# Nanobody substitutions against a Nocardia integrase-like domain

The target was a phage integrase SAM-like domain-containing protein from Nocardia, possibly one domain of a longer chain. Its binding site combined helical surfaces with connecting loops, and the binder was a 118-residue nanobody. All structures and binding outcomes here were computed predictions, not experimental measurements.

Target sequence: MAGLIDRVGIDEALKVVETEQEAEFGTVLLVEWLTKYVNSLTGVQDDGRRKYLAYIRNDIIPFFGERAPLDAVTQDTDAAWIVYLQQDKGNAPKTISDKHAILSAMLRAAVEQRPVPLLPYNPCAGMRLPRHDWA

Starting nanobody: QVQLVESGGGLVQAGGSLRLSCAASRSISNWIRIGWYRQAPGKQRELVADIYNSGTTSYADSVKGRFTIARDNAKNTAYLQMNSLKPEDTAVYYCNAKDPGEGGKELWGQGTQVTVSS

Numbering is sequential along each chain, without an antibody numbering scheme. Among the nanobody's binding loops, CDR1 placed Ile32 against target Phe63 and Thr77, while Lys98 in CDR3 hydrogen-bonded to the backbone of target Pro62 and Phe63. CDR2 covered the target stretch from Arg67 to Ala72, with binder Asp50 forming a salt bridge to Arg67.

Each step substituted residues in the current lead, initially the starting nanobody, and was compared with that lead.

## 1. Positions 52 and 103

Changing tyrosine 52 to threonine in CDR2 and glycine 103 to alanine in CDR3 gave a large predicted loss. Tyr52 had rested on target Arg67, Ala68 and Pro69 and hydrogen-bonded to the Ala68 backbone, whereas Gly103 only grazed target Phe63, Tyr84 and Asp88. The variant could not be placed reliably. Losing the aromatic ring was a plausible cause, but the substitutions were not separated. Neither was kept.

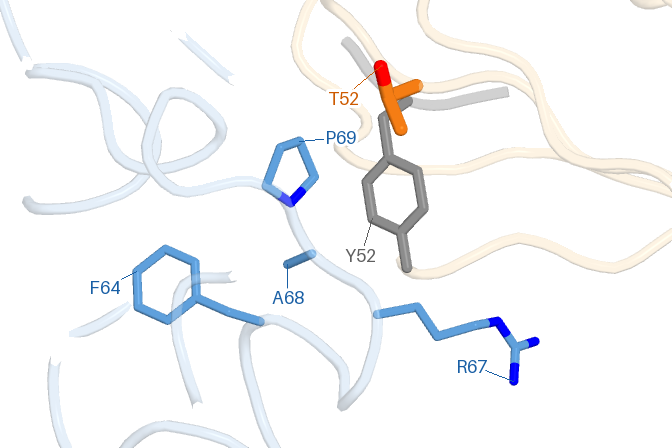
Tyrosine 52 to threonine, overlaid on the earlier pose near target Phe64, Arg67, Ala68 and Pro69, with the old side chain gray, the new one orange and target residues blue. Here and below, any dashes link polar atoms that lie close in one sampled model; the text goes by what most predictions agree on, which may be fewer bonds.

## 2. Positions 52 and 105

With tyrosine 52 to tryptophan and, in CDR3, lysine 105 to tyrosine, predicted binding was improved. Trp52 covered the same target loop residues without the backbone hydrogen bond. Lys105 had brushed target Asp88, and Tyr105 made no lasting contact. The pose moved, bringing binder Arg33 near the similarly charged target Arg67. The broader ring may have suited the loop, although its contribution was not isolated. The variant became the current lead.

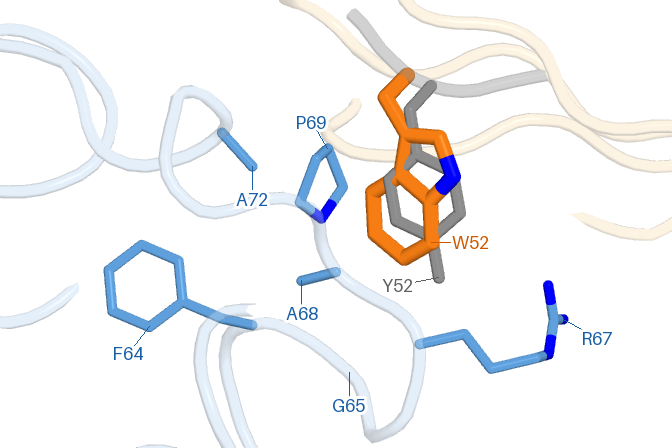
Tyrosine 52 to tryptophan, with target Phe64, Gly65, Arg67, Ala68, Pro69 and Ala72.

## 3. Position 53

Substituting asparagine 53 to tyrosine in CDR2 ranked far lower. Asn53 had lain against target Ala72 and hydrogen-bonded to its backbone. No dependable pose emerged with tyrosine, whose long side chain may not have fitted there. Asn53 stayed.

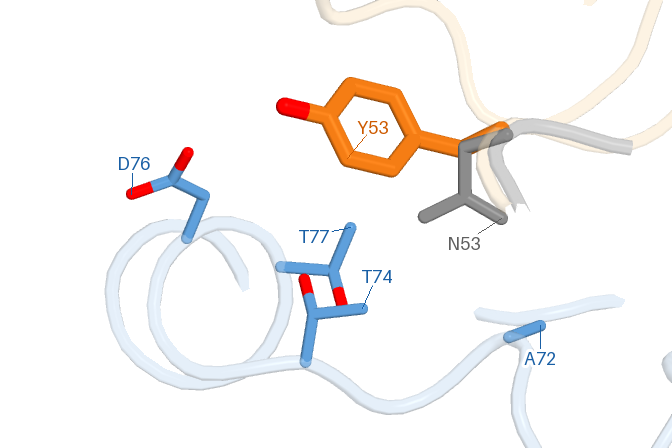
Asparagine 53 to tyrosine, overlaid on the earlier pose near target Ala72, Thr74, Asp76 and Thr77.

## 4. Position 32

Isoleucine 32 to valine in CDR1 left predicted binding essentially unchanged. Both branched, nonpolar side chains contacted target Phe63, Phe64 and Thr77. In the adjusted pose, binder Asn53 traded target Ala72 for a hydrogen bond to Thr74 and packing against Thr77, and binder Lys98 lost its packing on target Phe63. These changes may have balanced out, and the lead kept Ile32.

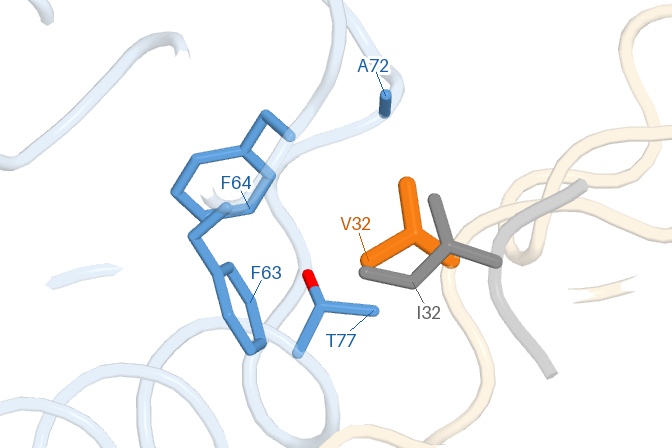
Isoleucine 32 to valine, with target Phe63, Phe64, Ala72 and Thr77.

## 5. Position 53

Asparagine 53 to histidine produced a predicted gain. In place of the contacts with target Ala72, His53 hydrogen-bonded to target Thr74 and nestled against Thr74, Asp76 and Thr77. As the nanobody moved, its Trp52 reached target Ala72 and its framework Leu47 reached target Arg67. A compact polar ring apparently suited this hydroxyl- and carboxylate-bearing patch better than the longer tyrosine. His53 was carried forward.

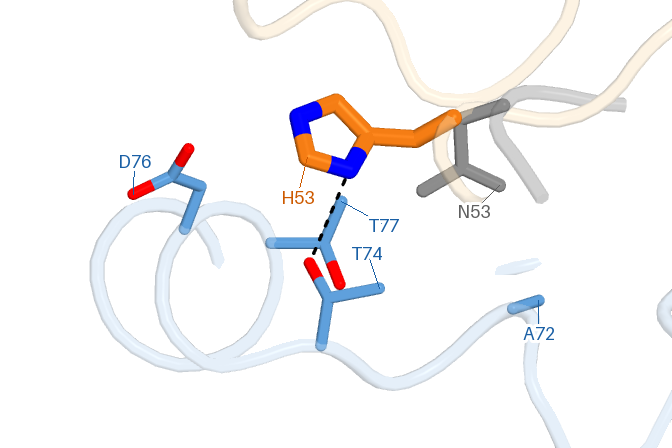
Asparagine 53 to histidine, with target Ala72, Thr74, Asp76 and Thr77.

## 6. Position 54

After the substitution of serine 54 to tryptophan in CDR2, predicted binding was sharply reduced. Ser54 had sat against target Asp71, hydrogen-bonding to both its side chain and its backbone. The variant's placement was uncertain, possibly because a bulky ring could not reproduce that close polar fit. It was discarded.

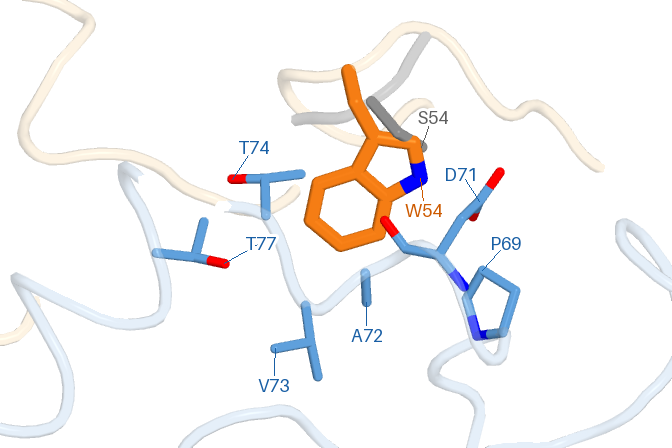
Serine 54 to tryptophan, overlaid on the earlier pose near target Pro69, Asp71, Ala72, Val73, Thr74 and Thr77.

## 7. Position 104

The variant with glycine 104 to valine in CDR3 ranked higher. Glycine had only skimmed target Pro62, whereas valine packed against Pro62 and Tyr84, probably supplying a nonpolar partner for their rings. The pose also changed: binder Ile32 regained contact with target Thr77, and binder Tyr37 lost a hydrogen bond to target Arg67. Val104 joined the current lead.

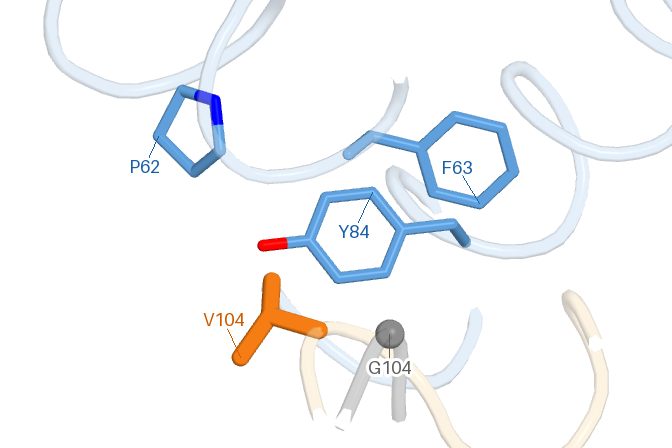
Glycine 104 to valine, with target Pro62, Phe63 and Tyr84.

## 8. Position 54

Serine 54 to methionine brought a large predicted loss. In a shifted pose, Met54 touched target Asp71 and Thr74 but lacked serine's hydrogen bond to Asp71. The added packing appeared to be a poor exchange for a hydroxyl beside a carboxylate, and Ser54 remained.

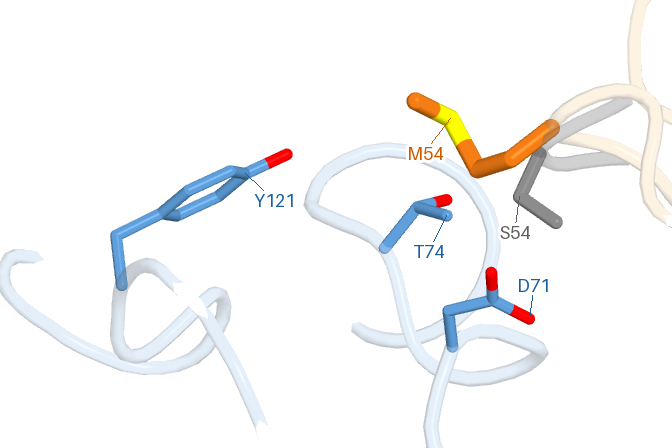
Serine 54 to methionine, with target Asp71, Thr74 and Tyr121.

## 9. Positions 103 and 104

Predicted binding was reduced by glycine 103 to serine together with valine 104 to glycine. Ser103 made only a glancing contact with target Asp88, and Gly104 gave up the packing on target Pro62 and Tyr84. The pose moved, and binder Lys98 no longer lay against target Phe64. Undoing step 7 could account for the loss, although serine may have contributed. The lead stood.

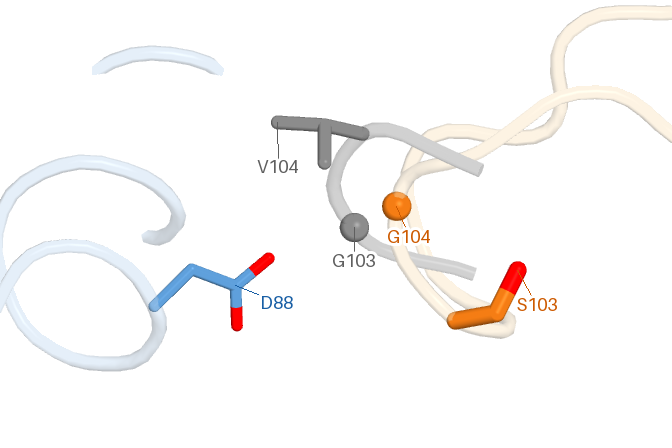
Valine 104 to glycine and glycine 103 to serine near target Asp88, with the old binder overlaid on the new pose.

## 10. Position 54

Serine 54 to histidine ranked much lower. The serine had hydrogen-bonded to target Asp71, and the variant yielded no trustworthy pose. Because histidine can also donate hydrogen bonds, the result suggested that size and geometry mattered here as well as polarity. The substitution was dropped.

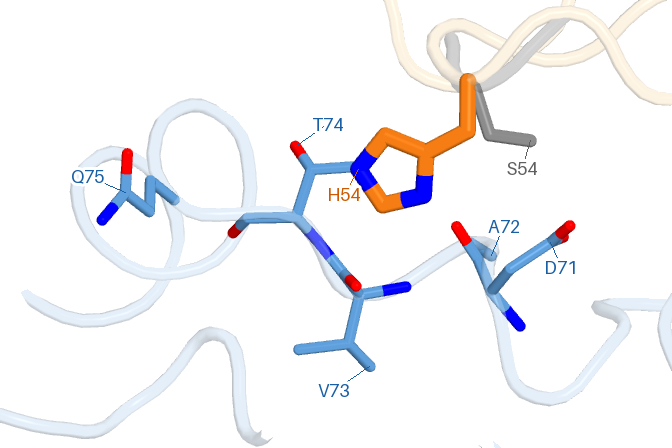
Serine 54 to histidine, overlaid on the earlier pose near target Asp71, Ala72, Val73, Thr74 and Gln75.

## 11. Position 56

A large predicted loss followed threonine 56 to isoleucine in CDR2. Thr56 had rested on target Pro69 and hydrogen-bonded to target Asp71. Isoleucine is similarly branched but larger and without a hydroxyl, so the missing bond may explain why no reliable complex was modelled. Thr56 was retained.

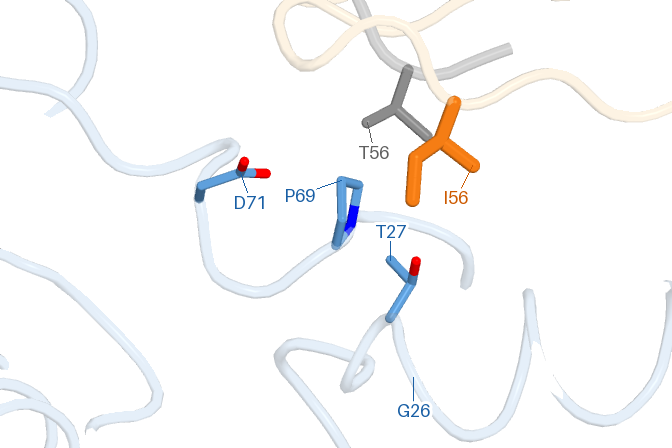
Threonine 56 to isoleucine, with target Gly26, Thr27, Pro69 and Asp71.

## 12. Position 103

Glycine 103 to threonine greatly reduced predicted binding. Glycine's marginal contacts with target Phe63, Tyr84 and Asp88 disappeared, and threonine formed no stable replacement. Packing was also lost between binder Ile32 and target Thr77, binder Lys98 and target Phe64, and binder Val104 and target Pro62. CDR3 may have needed glycine's backbone flexibility, which would also fit steps 1 and 9. Gly103 stayed.

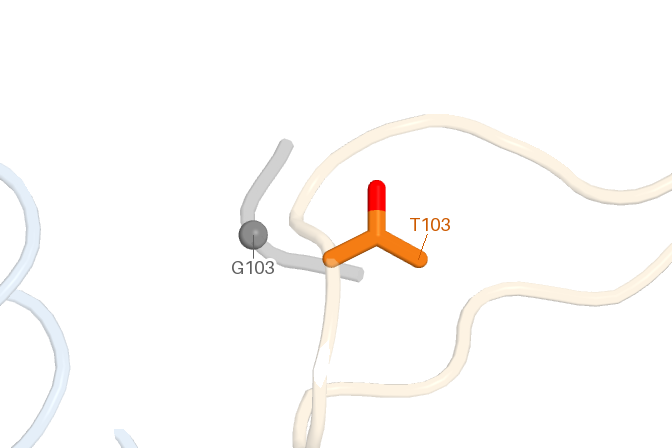
Glycine 103 to threonine, with the old binder overlaid on the new pose and no target residue close enough to be drawn.

## 13. Position 104

With valine 104 to phenylalanine, the design ranked lower. Phe104 kept target Tyr84 but exchanged Pro62 for Phe63, and binder Lys98 lost its packing against target Phe64. Since valine had also outranked glycine, a nonpolar side chain of moderate size seemed to fit best. The lead kept Val104.

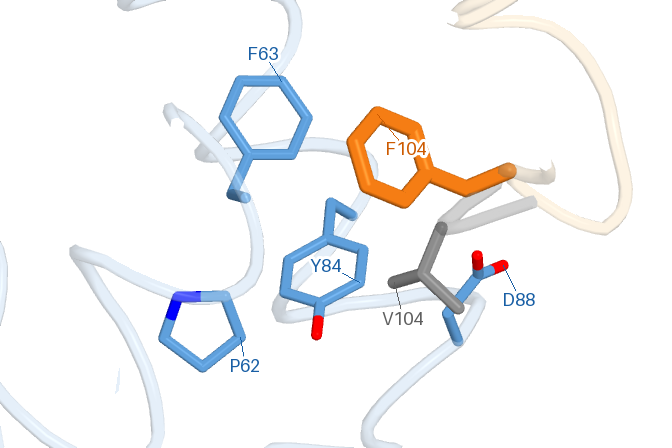
Valine 104 to phenylalanine near target Pro62, Phe63, Tyr84 and Asp88, with the old binder overlaid on the new pose.

## 14. Positions 58 and 105

Combining serine 58 to phenylalanine in CDR2 with tyrosine 105 to arginine in CDR3 gave a predicted gain. Ser58 had hydrogen-bonded to target Arg67, which Phe58 only brushed, and neither residue at position 105 held a steady contact. In the altered pose, binder Lys98 added packing against target Gly65. These contacts did not clearly explain the gain, and neither substitution could be credited alone. Both entered the current lead.

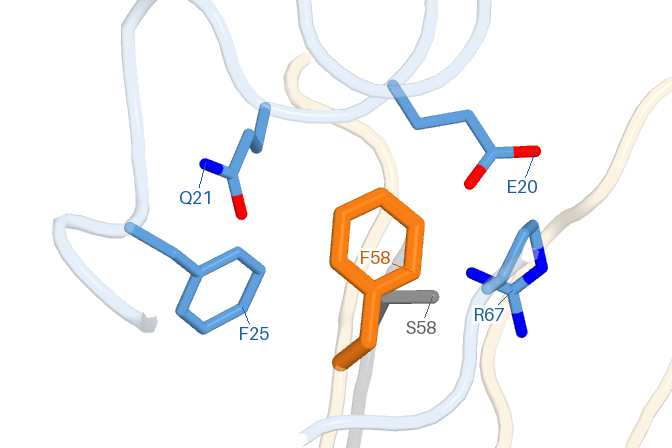
Serine 58 to phenylalanine, with target Glu20, Gln21, Phe25 and Arg67.

## 15. Positions 32 and 54

Isoleucine 32 to histidine, paired with serine 54 to arginine, ranked far lower. Ile32 had covered target Phe63 and Thr77, and Ser54 had bonded to target Asp71. The variant had no reliable placement, despite arginine's charge being complementary to aspartate. Either polarity at position 32 or bulk at position 54 could have been responsible, and neither substitution was kept.

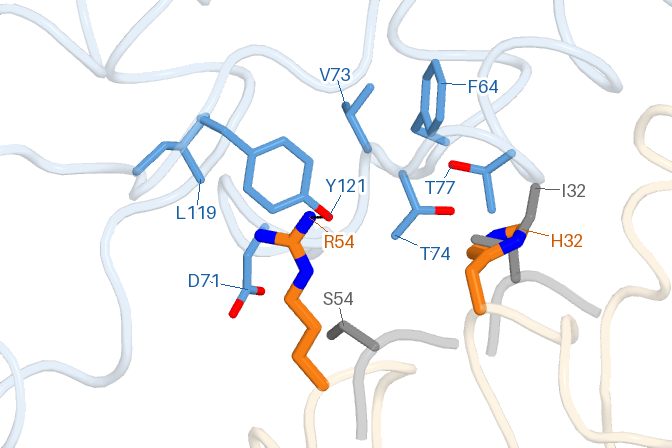
Isoleucine 32 to histidine and serine 54 to arginine, with target Phe64, Asp71, Val73, Thr74, Thr77, Leu119 and Tyr121.

## 16. Position 54

Serine 54 to methionine, now made in the updated lead, again caused a large predicted loss. Met54 contacted target Asp71 and Thr74 without serine's hydrogen bond, and binder His53 lost its bonds to target Thr74 and Asp76 and its packing on Asp76. In the shifted pose, binder framework residues Thr68 and Ala70 met target Glu18 and Leu14, respectively, and binder Lys75 formed a salt bridge with target Asp6. These new contacts apparently did not offset the disruption of CDR2, so Ser54 remained.

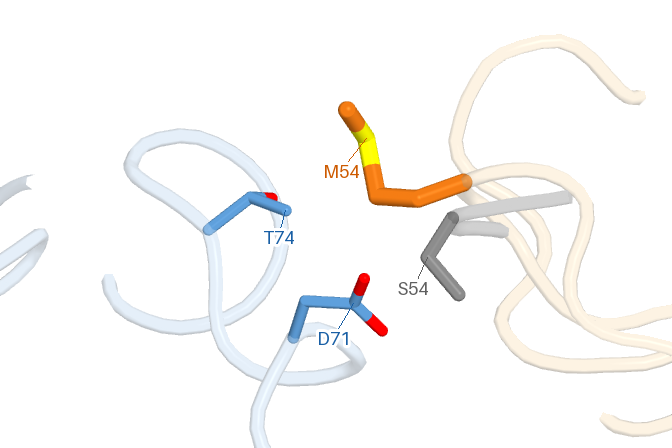
Serine 54 to methionine near target Asp71 and Thr74, with the old binder overlaid on the new pose.

## 17. Positions 53 and 98

Predicted binding was strongly reduced by histidine 53 to asparagine with lysine 98 to arginine. Asn53 returned to the target Ala72 backbone, abandoning Thr74, Asp76 and Thr77. Arg98 preserved lysine's backbone bonds to target Pro62 and Phe63 and its packing on Phe64 and Gly65. The pose moved: binder Trp52 lost target Ala72, binder Pro100 lost target Ala80, and binder Val104 exchanged target Pro62 for Phe63. Reversing step 5 probably contributed, but a cost from arginine could not be excluded. The variant was set aside.

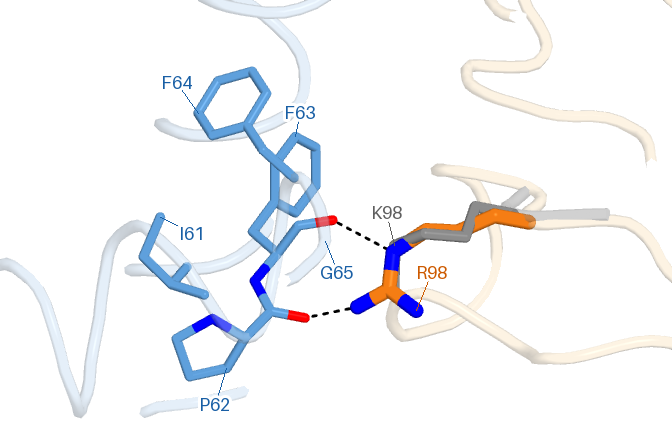
Lysine 98 to arginine, with target Ile61, Pro62, Phe63, Phe64 and Gly65.

## The resulting design

The lead from step 14 was the best overall. It ranked far higher than the starting nanobody, had a confidently predicted interface, and differed from the start at Trp52, His53, Phe58, Val104 and Arg105.

Final nanobody: QVQLVESGGGLVQAGGSLRLSCAASRSISNWIRIGWYRQAPGKQRELVADIWHSGTTFYADSVKGRFTIARDNAKNTAYLQMNSLKPEDTAVYYCNAKDPGEGVRELWGQGTQVTVSS

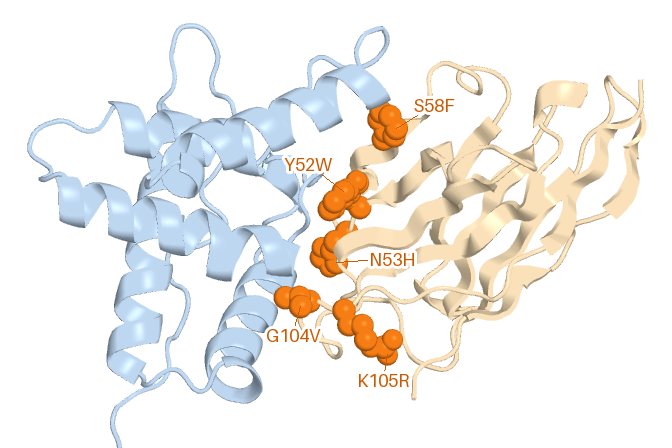
The whole final complex, with the target pale blue, the binder pale orange and side chains that differ from the start shown as orange spheres.

## What the predictions favored against this target

In CDR2, the predictions favored small hydroxyl side chains, Ser54 and Thr56, hydrogen-bonded to target Asp71. Beside them, His53 offered a compact polar ring to target Thr74, Asp76 and Thr77. A large aromatic residue at position 52 covered the target's Arg67 to Pro69 loop, although tryptophan was never tested alone. Binder Asp50 paired with target Arg67 and was not varied.

The target's nonpolar surface was best matched by medium-sized aliphatic side chains: isoleucine or valine at position 32 against Phe63 and Thr77, and valine at position 104 against Pro62 and Tyr84. Binder Pro100 added packing on target Phe63 and Ala80, while Lys98 donated hydrogen bonds to the target backbone at Pro62 and Phe63. The separate value of Phe58 and Arg105 remained unresolved.

The predictions argued against enlarging Ser54, exchanging Thr56 for a nonpolar residue, and placing tyrosine at position 53 or either glycine or phenylalanine at position 104. They also favored leaving Gly103 in place, since every variant that replaced it ranked lower, even though it scarcely contacted the target.